The target is a hemerythrin superfamily protein from Actinomycetes.

Target sequence: MARRQEKDVIDLLVEQHEMMRSLFPRVRDAKGAAKRDLFETLVRLLAVHETAEEEVVHPIARREIANGERVVQARRKEEADAKARLTELHDLGVDHPQFDAKLETLADAVDKHSTSEEDIEFPGLREKVSPEDLMKLAGVLESAEAMAPTRPHPATGESATANTLAGPPLALFDRARDRIRDWTRDNT

Starting minibinder: MKKNLSKKEKEEFEEILKEIIEEQVEKLKELIDKGLNDFLYPDEREEVIERYKKNLWFWFHILL

Predicted complex (target, then binder):
């Protein structure tokens, strides 16, 4: 029996849920530049997490668990609704008087979505997918980190691998921003 | 703060994003072929790729 890290893909996804849960109050309680930085960190974490769900959770859950098609449809609707709320927050800006209240609404929605997965999809996957296959999926989640550099996330401190499945790597956003910024300067 | 971009400038911005997204999509295909191929049927593979593209457009719009 191989015991390299003892965390399957479900364990890794739950860790991402906990990181998201912890980051929302930190964004709310911060001010100024720190608040902007923490909000960007939250957005990047949401992007990484959504990518992990779409690659390793939703296709398999839809096929394998009871009522999987309806379950995944509900999760994807929740994701779309959360993105609309995130767009509103982005457009308001962190210093807007309504930002904290709308951030709390997003936090509640993300928590409910995560809890639904923890109560429905994740137990269903553990029932229907072998422990060996769940470990293989954890390996897929972690292998994306080996190919793309990422910074340690301040909220986790210890593992960037849970954040770096084949989603947009944090360095990708920085490189894209630099390229856009150079283009913007040329067009002033 | 939001920038006011002309129609031409928005089109150039979108083209830059398209190039970056296409590069990342090729990396996703490599990952699928190495690690998810045993778990995804062909139509599921195509859906994962298409949703990845759509979601990257959203995330770059928010972050950039």
């Amino acid at each position: 029996m191989a015991r390299r890290q003892e965390k399957d893909v479900i364990d890794l996804l739950v860790e991402q849920h906990e990181m998201m849960r912890s980051l929302f109050p930190r964004v709310r309680d911060a001010k100024g530049a720190a608040k902007r930085d923490l909000f960007e960190t939250l957005v990047r974490l949401l992007a990484v997490h959504e990518t992990a769900e779409e690659e390793v959770v939703h296709p398999i859950a839809r096929r394998e668990i009871a009522n999987g098609e309806r379950v995944v449809q509900a999760r994807r609707k929740e994701e779309a609704d959360a993105k609309a709320r995130l767009t509103e927050l982005h457009d308001l800006g962190v210093d807007h008087p309504q930002f904290d209240a709308k951030l709390e609404t997003l936090a509640d929605a993300v928590d409910k979505h995560s809890t639904s997965e923890e109560d429905i999809e994740f137990p269903g996957l553990r029932e229907k997918v072998s422990p060996e296959d769940l470990m293989k999926l954890a390996g897929v989640l972690e292998s994306a980190e080996a190919m793309a550099p990422t910074r340690p996330h301040p909220a986790t401190g210890e593992s960037a691998t849970a954040n770096t499945l084949a989603g947009p790597p944090l360095a990708l956003f920085d490189r894209a921003r630099d390229r856009i910024r150079d283009w913007t300067r040329d067009n002033t | 703060m939001k920038k006011n971009l002309s129609k031409k400038e928005k089109e150039e911005f979108e083209e830059i994003l398209k190039e970056i997204i296409e590069e990342q999509v090729e990396k996703l295909k490599e990952l699928i072929d190495k690690g998810l191929n045993d778990f995804l049927y062909p139509d599921e593979r195509e859906e994962v790729i298409e949703r990845y593209k759509k979601n990257l457009w959203f995330w770059f719009h928010i972050l950039l």

All structures and effects on binding described here are computed predictions, not measurements.

The first mutant, W59Y in the binder's second helix, scores above the starting design. Trp59 sits among the target's Val43, Leu46, Ala47, Glu50, Lys83, Leu86 and Phe173 and hydrogen bonds to Glu50. Tyr59 keeps that bond and still touches Val43, Ala47, Lys83 and Phe173. The smaller ring may fit this largely nonpolar pocket more comfortably while still offering the glutamate a donor. This mutant becomes the parent sequence.

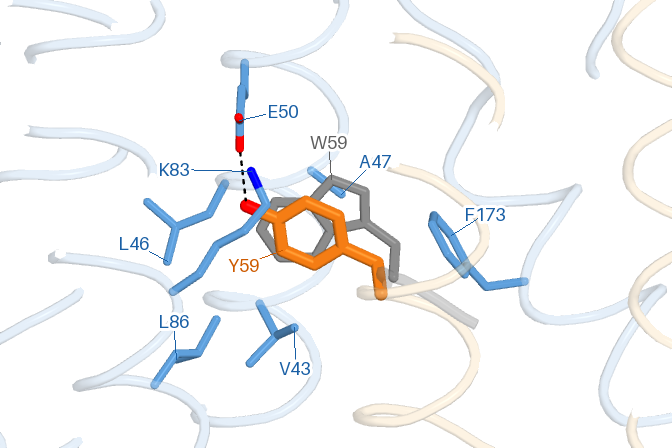
W59Y among target Val43, Ala47, Glu50, Lys83 and Phe173, with the old side chain gray, the new one orange and target residues blue. Dashes in these pictures mark polar contacts in a single prediction; only those that persist from model to model count as bonds in the text.

E9K/L40F/E47W/R51I is predicted to be harmful, so the parent sequence stays. Binder positions 9 and 40 keep their target partners, Trp183 and Pro59. In the second helix, Trp47 lies against the target's Pro59, Arg62 and Arg76 but cannot replace the salt bridges Glu47 makes to both arginines, and Ile51 gives up the bridge to target Glu54. Lost charge pairing is a plausible cause, though no substitution is tested alone.

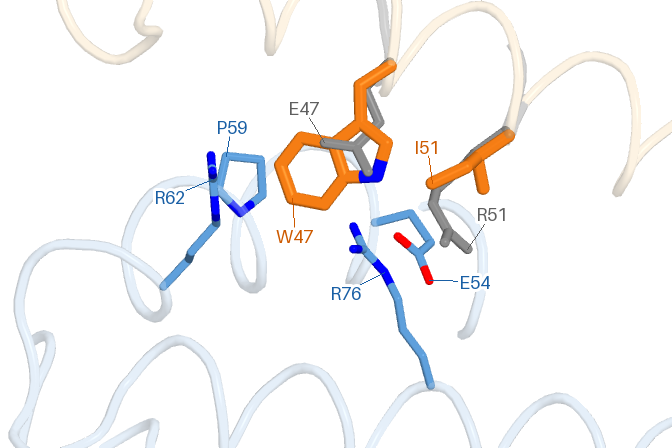
E47W and R51I with target Glu54, Pro59, Arg62 and Arg76.

I20L, in the first helix, scores level with the parent sequence and is not kept. Ile20 touches the target's Ala176 and Arg179, whereas Leu20 reaches only Ala176. The position seems to tolerate a differently branched hydrophobic side chain of the same size.

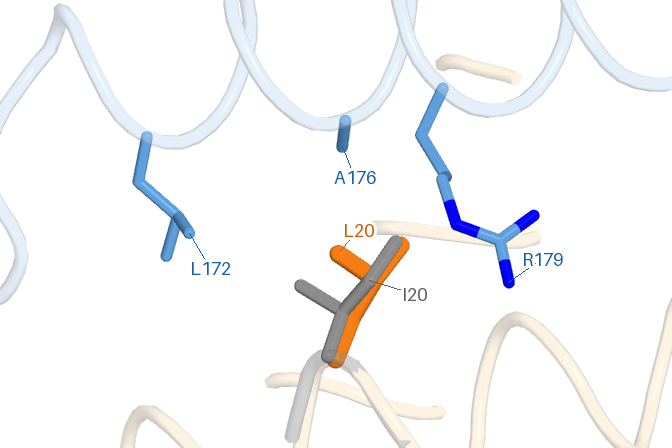
I20L beside target Leu172, Ala176 and Arg179.

E9Q, early in the first helix, is predicted to be harmless but brings no gain, and is set aside. Glutamine rests against the target's Trp183 just as glutamate does, which suggests that this contact does not need a negative charge.

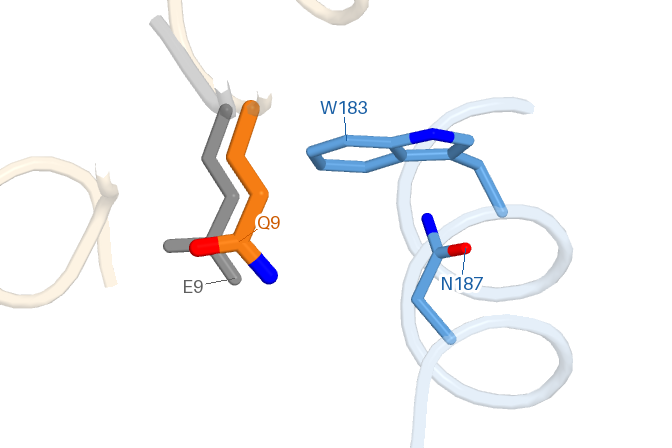
E9Q with target Trp183 and Asn187.

With L36N, the binder scores far below the parent sequence. Leu36, late in the first helix, makes a hydrophobic contact with the target's Val140, while Asn36 finds no lasting partner. The binder shifts, its Leu28 leaves target Glu55, and its Phe39 loses both target Leu137 and a backbone hydrogen bond to target Arg63. A short polar amide is a poor match for valine, and the leucine probably helps seat this whole end of the binder.

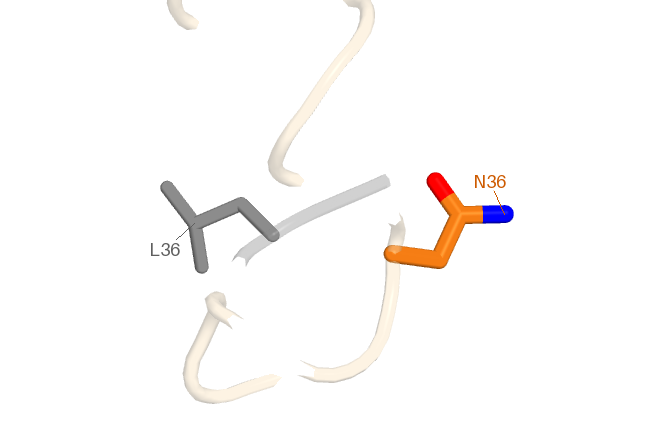
L36N, with the old binder laid onto the new pose and no target residue near enough to draw.

F58L, in the second helix, scores below the parent sequence. The ring of Phe58 spans the target's Lys83 and Leu86, but Leu58 touches only Lys83, and binder Asn55 also stops leaning on target Glu50. Hydrophobic character alone appears insufficient here, with the ring providing useful reach.

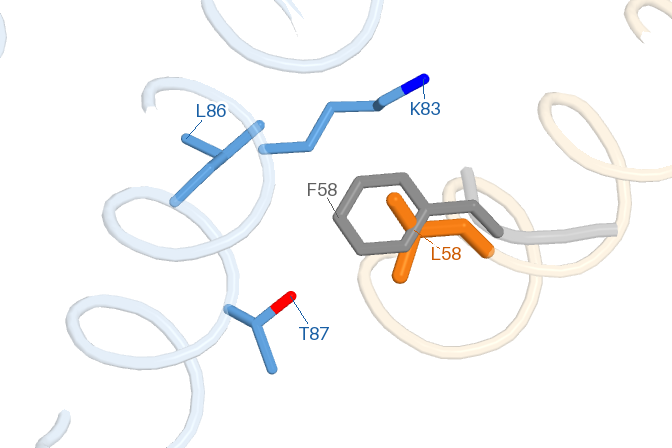
F58L next to target Lys83, Leu86 and Thr87.

The substitution F39E, at the end of the first helix, is predicted to be harmful. Phe39 covers a target patch formed by Ile60, Asp133, Lys136 and Leu137. Glu39 retains the backbone hydrogen bond to target Arg63, but abandons the patch and puts a negative charge near Asp133. Lost packing and repulsion probably both contribute.

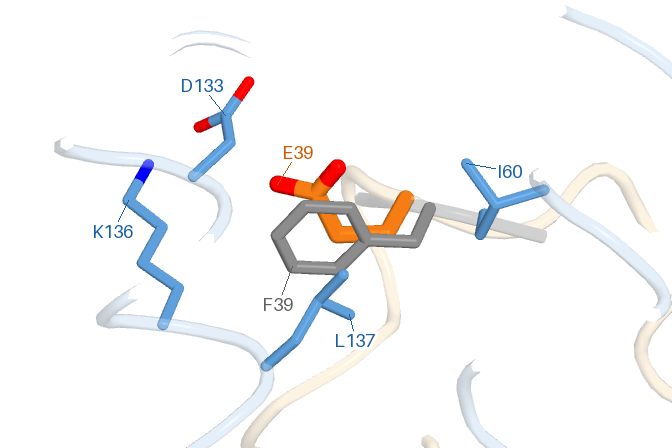
F39E with target Ile60, Asp133, Lys136 and Leu137.

The mutant E9N/E12D/L36M/I62A scores below the parent sequence. Asn9 only grazes the target's Trp183, and Asp12 lacks the hydrogen bond that the longer Glu12 makes to it. Near the binder's C-terminus, Ala62 keeps a backbone hydrogen bond to target His90 but loses isoleucine's packing against Val43, Thr87 and His90. Met36 holds on to target Val140 and adds Val56 and Leu137. The three shortened side chains are therefore the likelier culprits, although the effects cannot be separated.

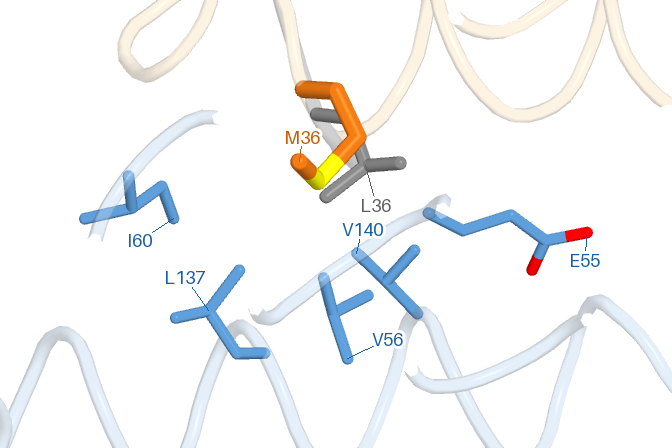
L36M among target Glu55, Val56, Ile60, Leu137 and Val140.

E19W/F60Y/I62L/L64W is predicted to be very harmful. Trp19 forfeits a salt bridge to the target's Arg179. In the parent sequence, Phe60 and Leu64 together cover target Leu172, Phe173, Ala176 and Arg177, but Tyr60 and Trp64 make only glancing contacts, and the binder moves. Leu62 preserves most of what isoleucine does. Extra bulk and a hydroxyl may fit poorly on this mostly nonpolar surface, but the blame cannot be assigned to one substitution.

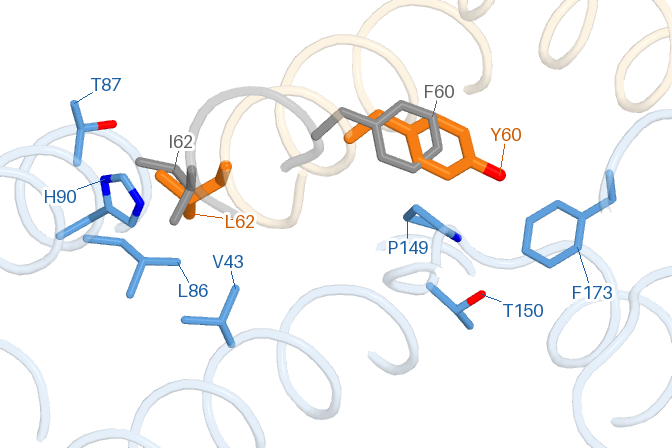
I62L and F60Y with target Val43, His90, Pro149, Thr150 and Phe173.

L17E/E44R/E47A/F60I scores far below the parent sequence. Binder position 17 is marginal to the interface before and after, and Ile60 keeps target Leu172 and Phe173 while losing Ala176. The sharper change is early in the second helix. Ala47 cannot bridge to the target's Arg62 and Arg76, and binder Arg44 trades a salt bridge with target Arg63 for one with Glu69, bringing a positive charge close to Arg62. Removing both acids from this arginine cluster may explain much of the drop.

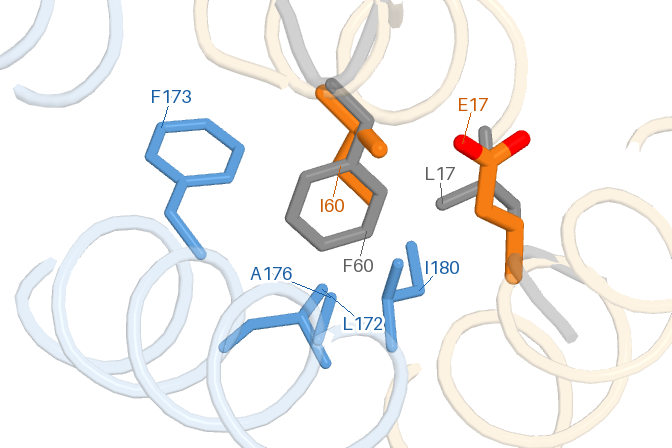
F60I and L17E with target Leu172, Phe173, Ala176 and Ile180.

The combination L17Q/R51L/Y59F/L64P is predicted to be strongly harmful. The binder cannot be placed reliably, so only the old contacts offer clues. Phe59 lacks the hydroxyl that bonds to the target's Glu50, Leu51 cannot form a salt bridge with target Glu54, and proline replaces a terminal leucine that lies against target Ala176 and Arg177. Any of these could matter, as could the polar residue at binder position 17.

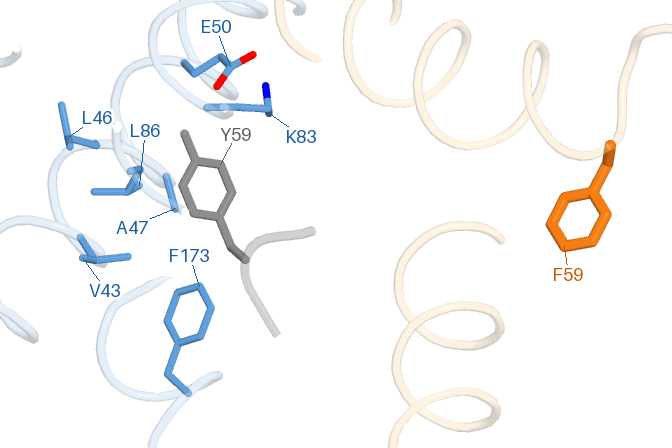
Y59F, with the mutant laid onto the earlier design's pose, among target Val43, Ala47, Glu50, Lys83 and Phe173.

L5F/E23I/Y41T/N55I is predicted to be helpful and becomes the parent sequence, with W59Y retained. Phe5, in the N-terminal loop, reaches the target's Trp183, where leucine has no stable partner. Ile23 exchanges a salt bridge to target Arg179 for contact with Pro169. Ile55 gives up a hydrogen bond to target Lys83 and lies against Glu50 and Thr51, while Thr41, in the loop between the helices, lets go of target Arg63. Binder Glu12 now pairs with Arg179, and binder Glu19 with target Arg175. Added nonpolar contact, with the arginines still paired, may explain the gain, but the credit belongs to the set.

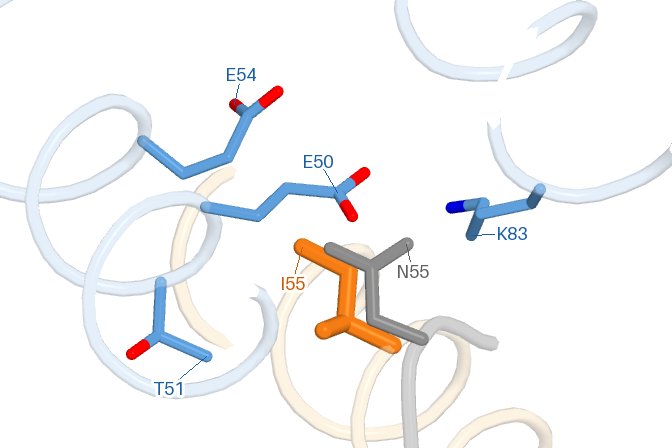
N55I with target Glu50, Thr51, Glu54 and Lys83.

Against this new parent sequence, E12F/I16E/K27L/L31Y is predicted to be harmful. Glu16 takes over the salt bridge to the target's Arg179, and Phe12 settles on target Ile180 and Trp183, but binder Phe5 and Phe13 both lose that tryptophan. Further along the first helix, Leu27 has neither lysine's contact with target Met147 nor its hydrogen bond to the Gly167 backbone. Tyr31 touches target Ser143 and Ala144, leaving Val140 and Met147. The new contacts apparently fail to make up for those lost.

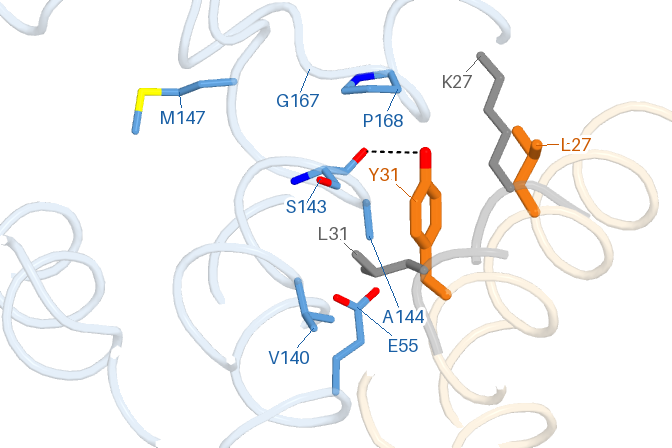
L31Y and K27L with target Val140, Ser143, Ala144, Met147 and Gly167.

K27H/E44W/F60Y/I62Y scores far below the parent sequence. No dependable arrangement of the complex emerges, so the new contacts are unknown. Trp44 removes the acid that pairs with the target's Arg63, and His27 may be too short to reach target Gly167. The tyrosines might crowd the sites of binder Phe60, now on target Pro149 and Thr150, and binder Ile62, on target Val43 and His90. Both mutants containing F60Y fare very badly, which is suggestive but does not isolate it.

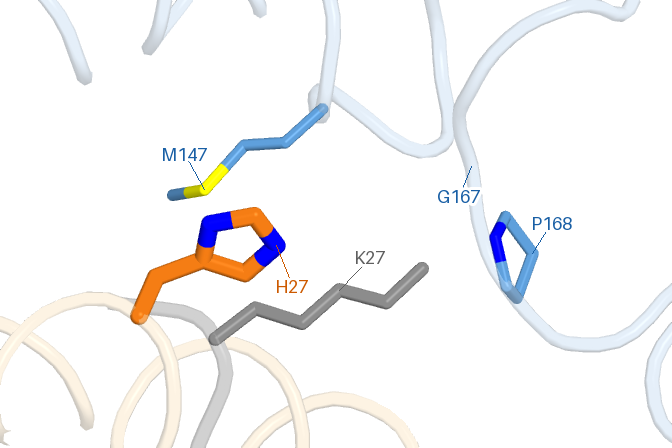
K27H, with the mutant laid onto the earlier design's pose, near target Met147, Gly167 and Pro168.

For M1L/I16L/L31Q/L63Y, the predicted effect is harmful. Tyr63 gains hydrogen bonds to the target's Arg44 and Arg177 while leaving Val43 and Thr150. Leu16 touches target Arg179, Ile180 and Trp183, and binder position 1 stays peripheral. Gln31, however, keeps only Ala144 from the target's Val140, Ala144 and Met147 patch, and the salt bridges along the first helix rearrange. A polar residue on that hydrophobic patch may cost more than the new hydrogen bonds return, though the contacts do not settle it.

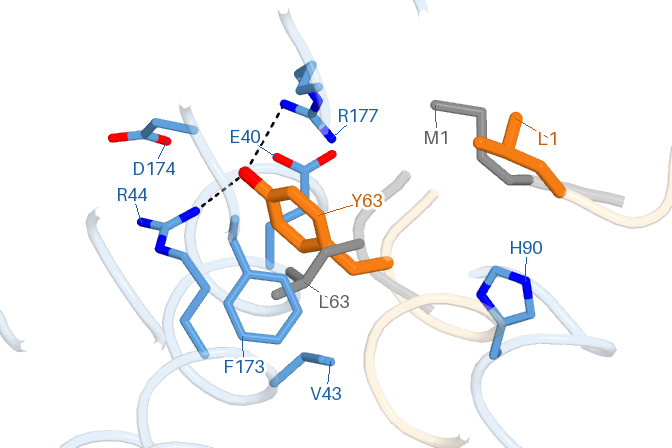
L63Y and M1L with target Glu40, Arg44, His90, Phe173 and Arg177.

E9Q, now made in the updated parent sequence, is again predicted to be harmless, with no gain, and is not carried forward. Gln9 still lies against the target's Trp183. Binder Ile16 moves from target Ala176 to Trp183 and binder Glu19 loses its bridge to target Arg175, with no evident net effect.

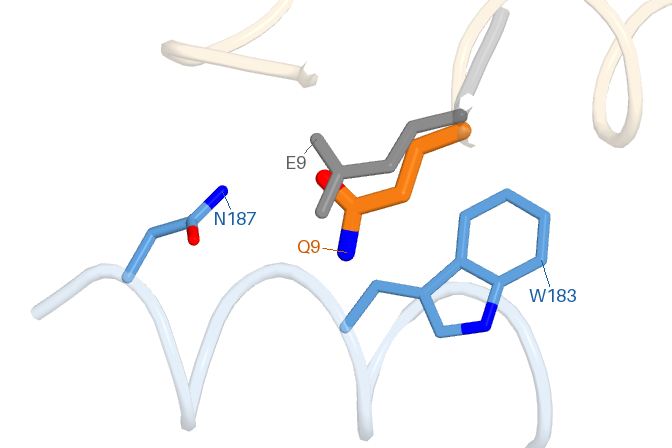
E9Q in the updated parent sequence, beside target Trp183 and Asn187.

E44D scores about the same as the parent sequence, which stays unchanged. Like glutamate, Asp44 touches the target's Pro59 and forms a salt bridge with Arg63, and it adds one with Arg62. The extra bridge brings no predicted benefit, so either acid seems to serve.

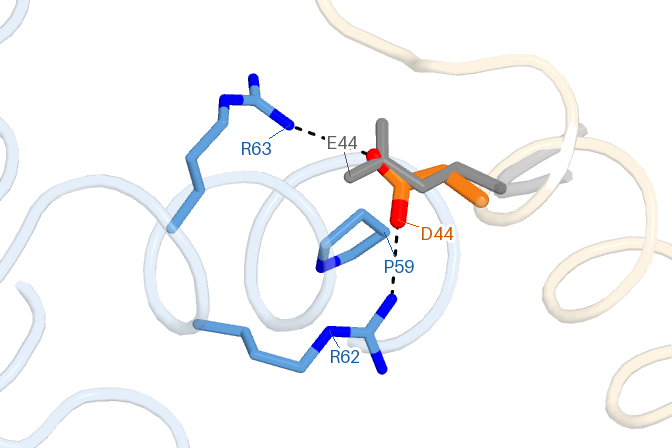
E44D with target Pro59, Arg62 and Arg63.

The best design overall is L5F/E23I/Y41T/N55I/W59Y, which scores far above the starting minibinder and has a confidently predicted interface.

Final sequence: MKKNFSKKEKEEFEEILKEIIEIQVEKLKELIDKGLNDFLTPDEREEVIERYKKILWFYFHILL

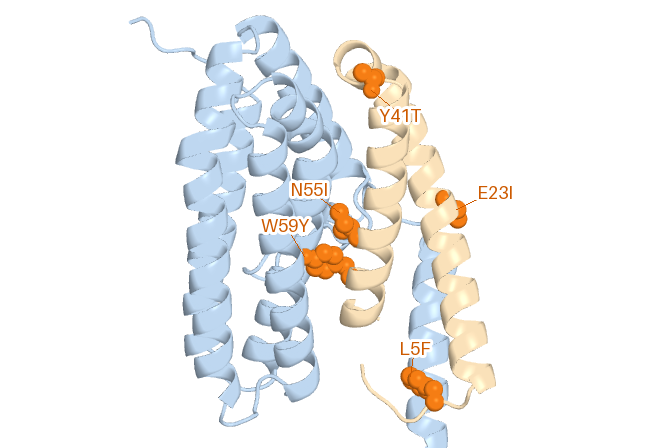
The whole final complex, with the target pale blue, the binder pale orange and the side chains that differ from the start as orange spheres.

For this target, the predictions favor hydrophobic anchors on both binder helices, with acids facing the target's arginines. Single substitutions give the clearest evidence: a nonpolar residue at position 36 against target Val140, phenylalanine at 39 over target Ile60 and Leu137, phenylalanine at 58 across target Lys83 and Leu86, and tyrosine in preference to tryptophan at 59, bonded to target Glu50.

Combined substitutions, less decisively, favor acids at binder positions 44 and 47 for the target's Arg62, Arg63 and Arg76, arginine at 51 for target Glu54, and lysine at 27 and leucine at 31 around target Met147. They also support keeping binder Phe60 and Ile62, and adopting Phe5, Ile23, Thr41 and Ile55 together. Conservative exchanges at positions 9, 20 and 44 are predicted to be harmless.

The predictions argue against polar or charged side chains on the hydrophobic patches, a smaller residue at position 58, stripping acids from the arginine cluster and, more tentatively, adding bulkier aromatics at positions 60 to 64.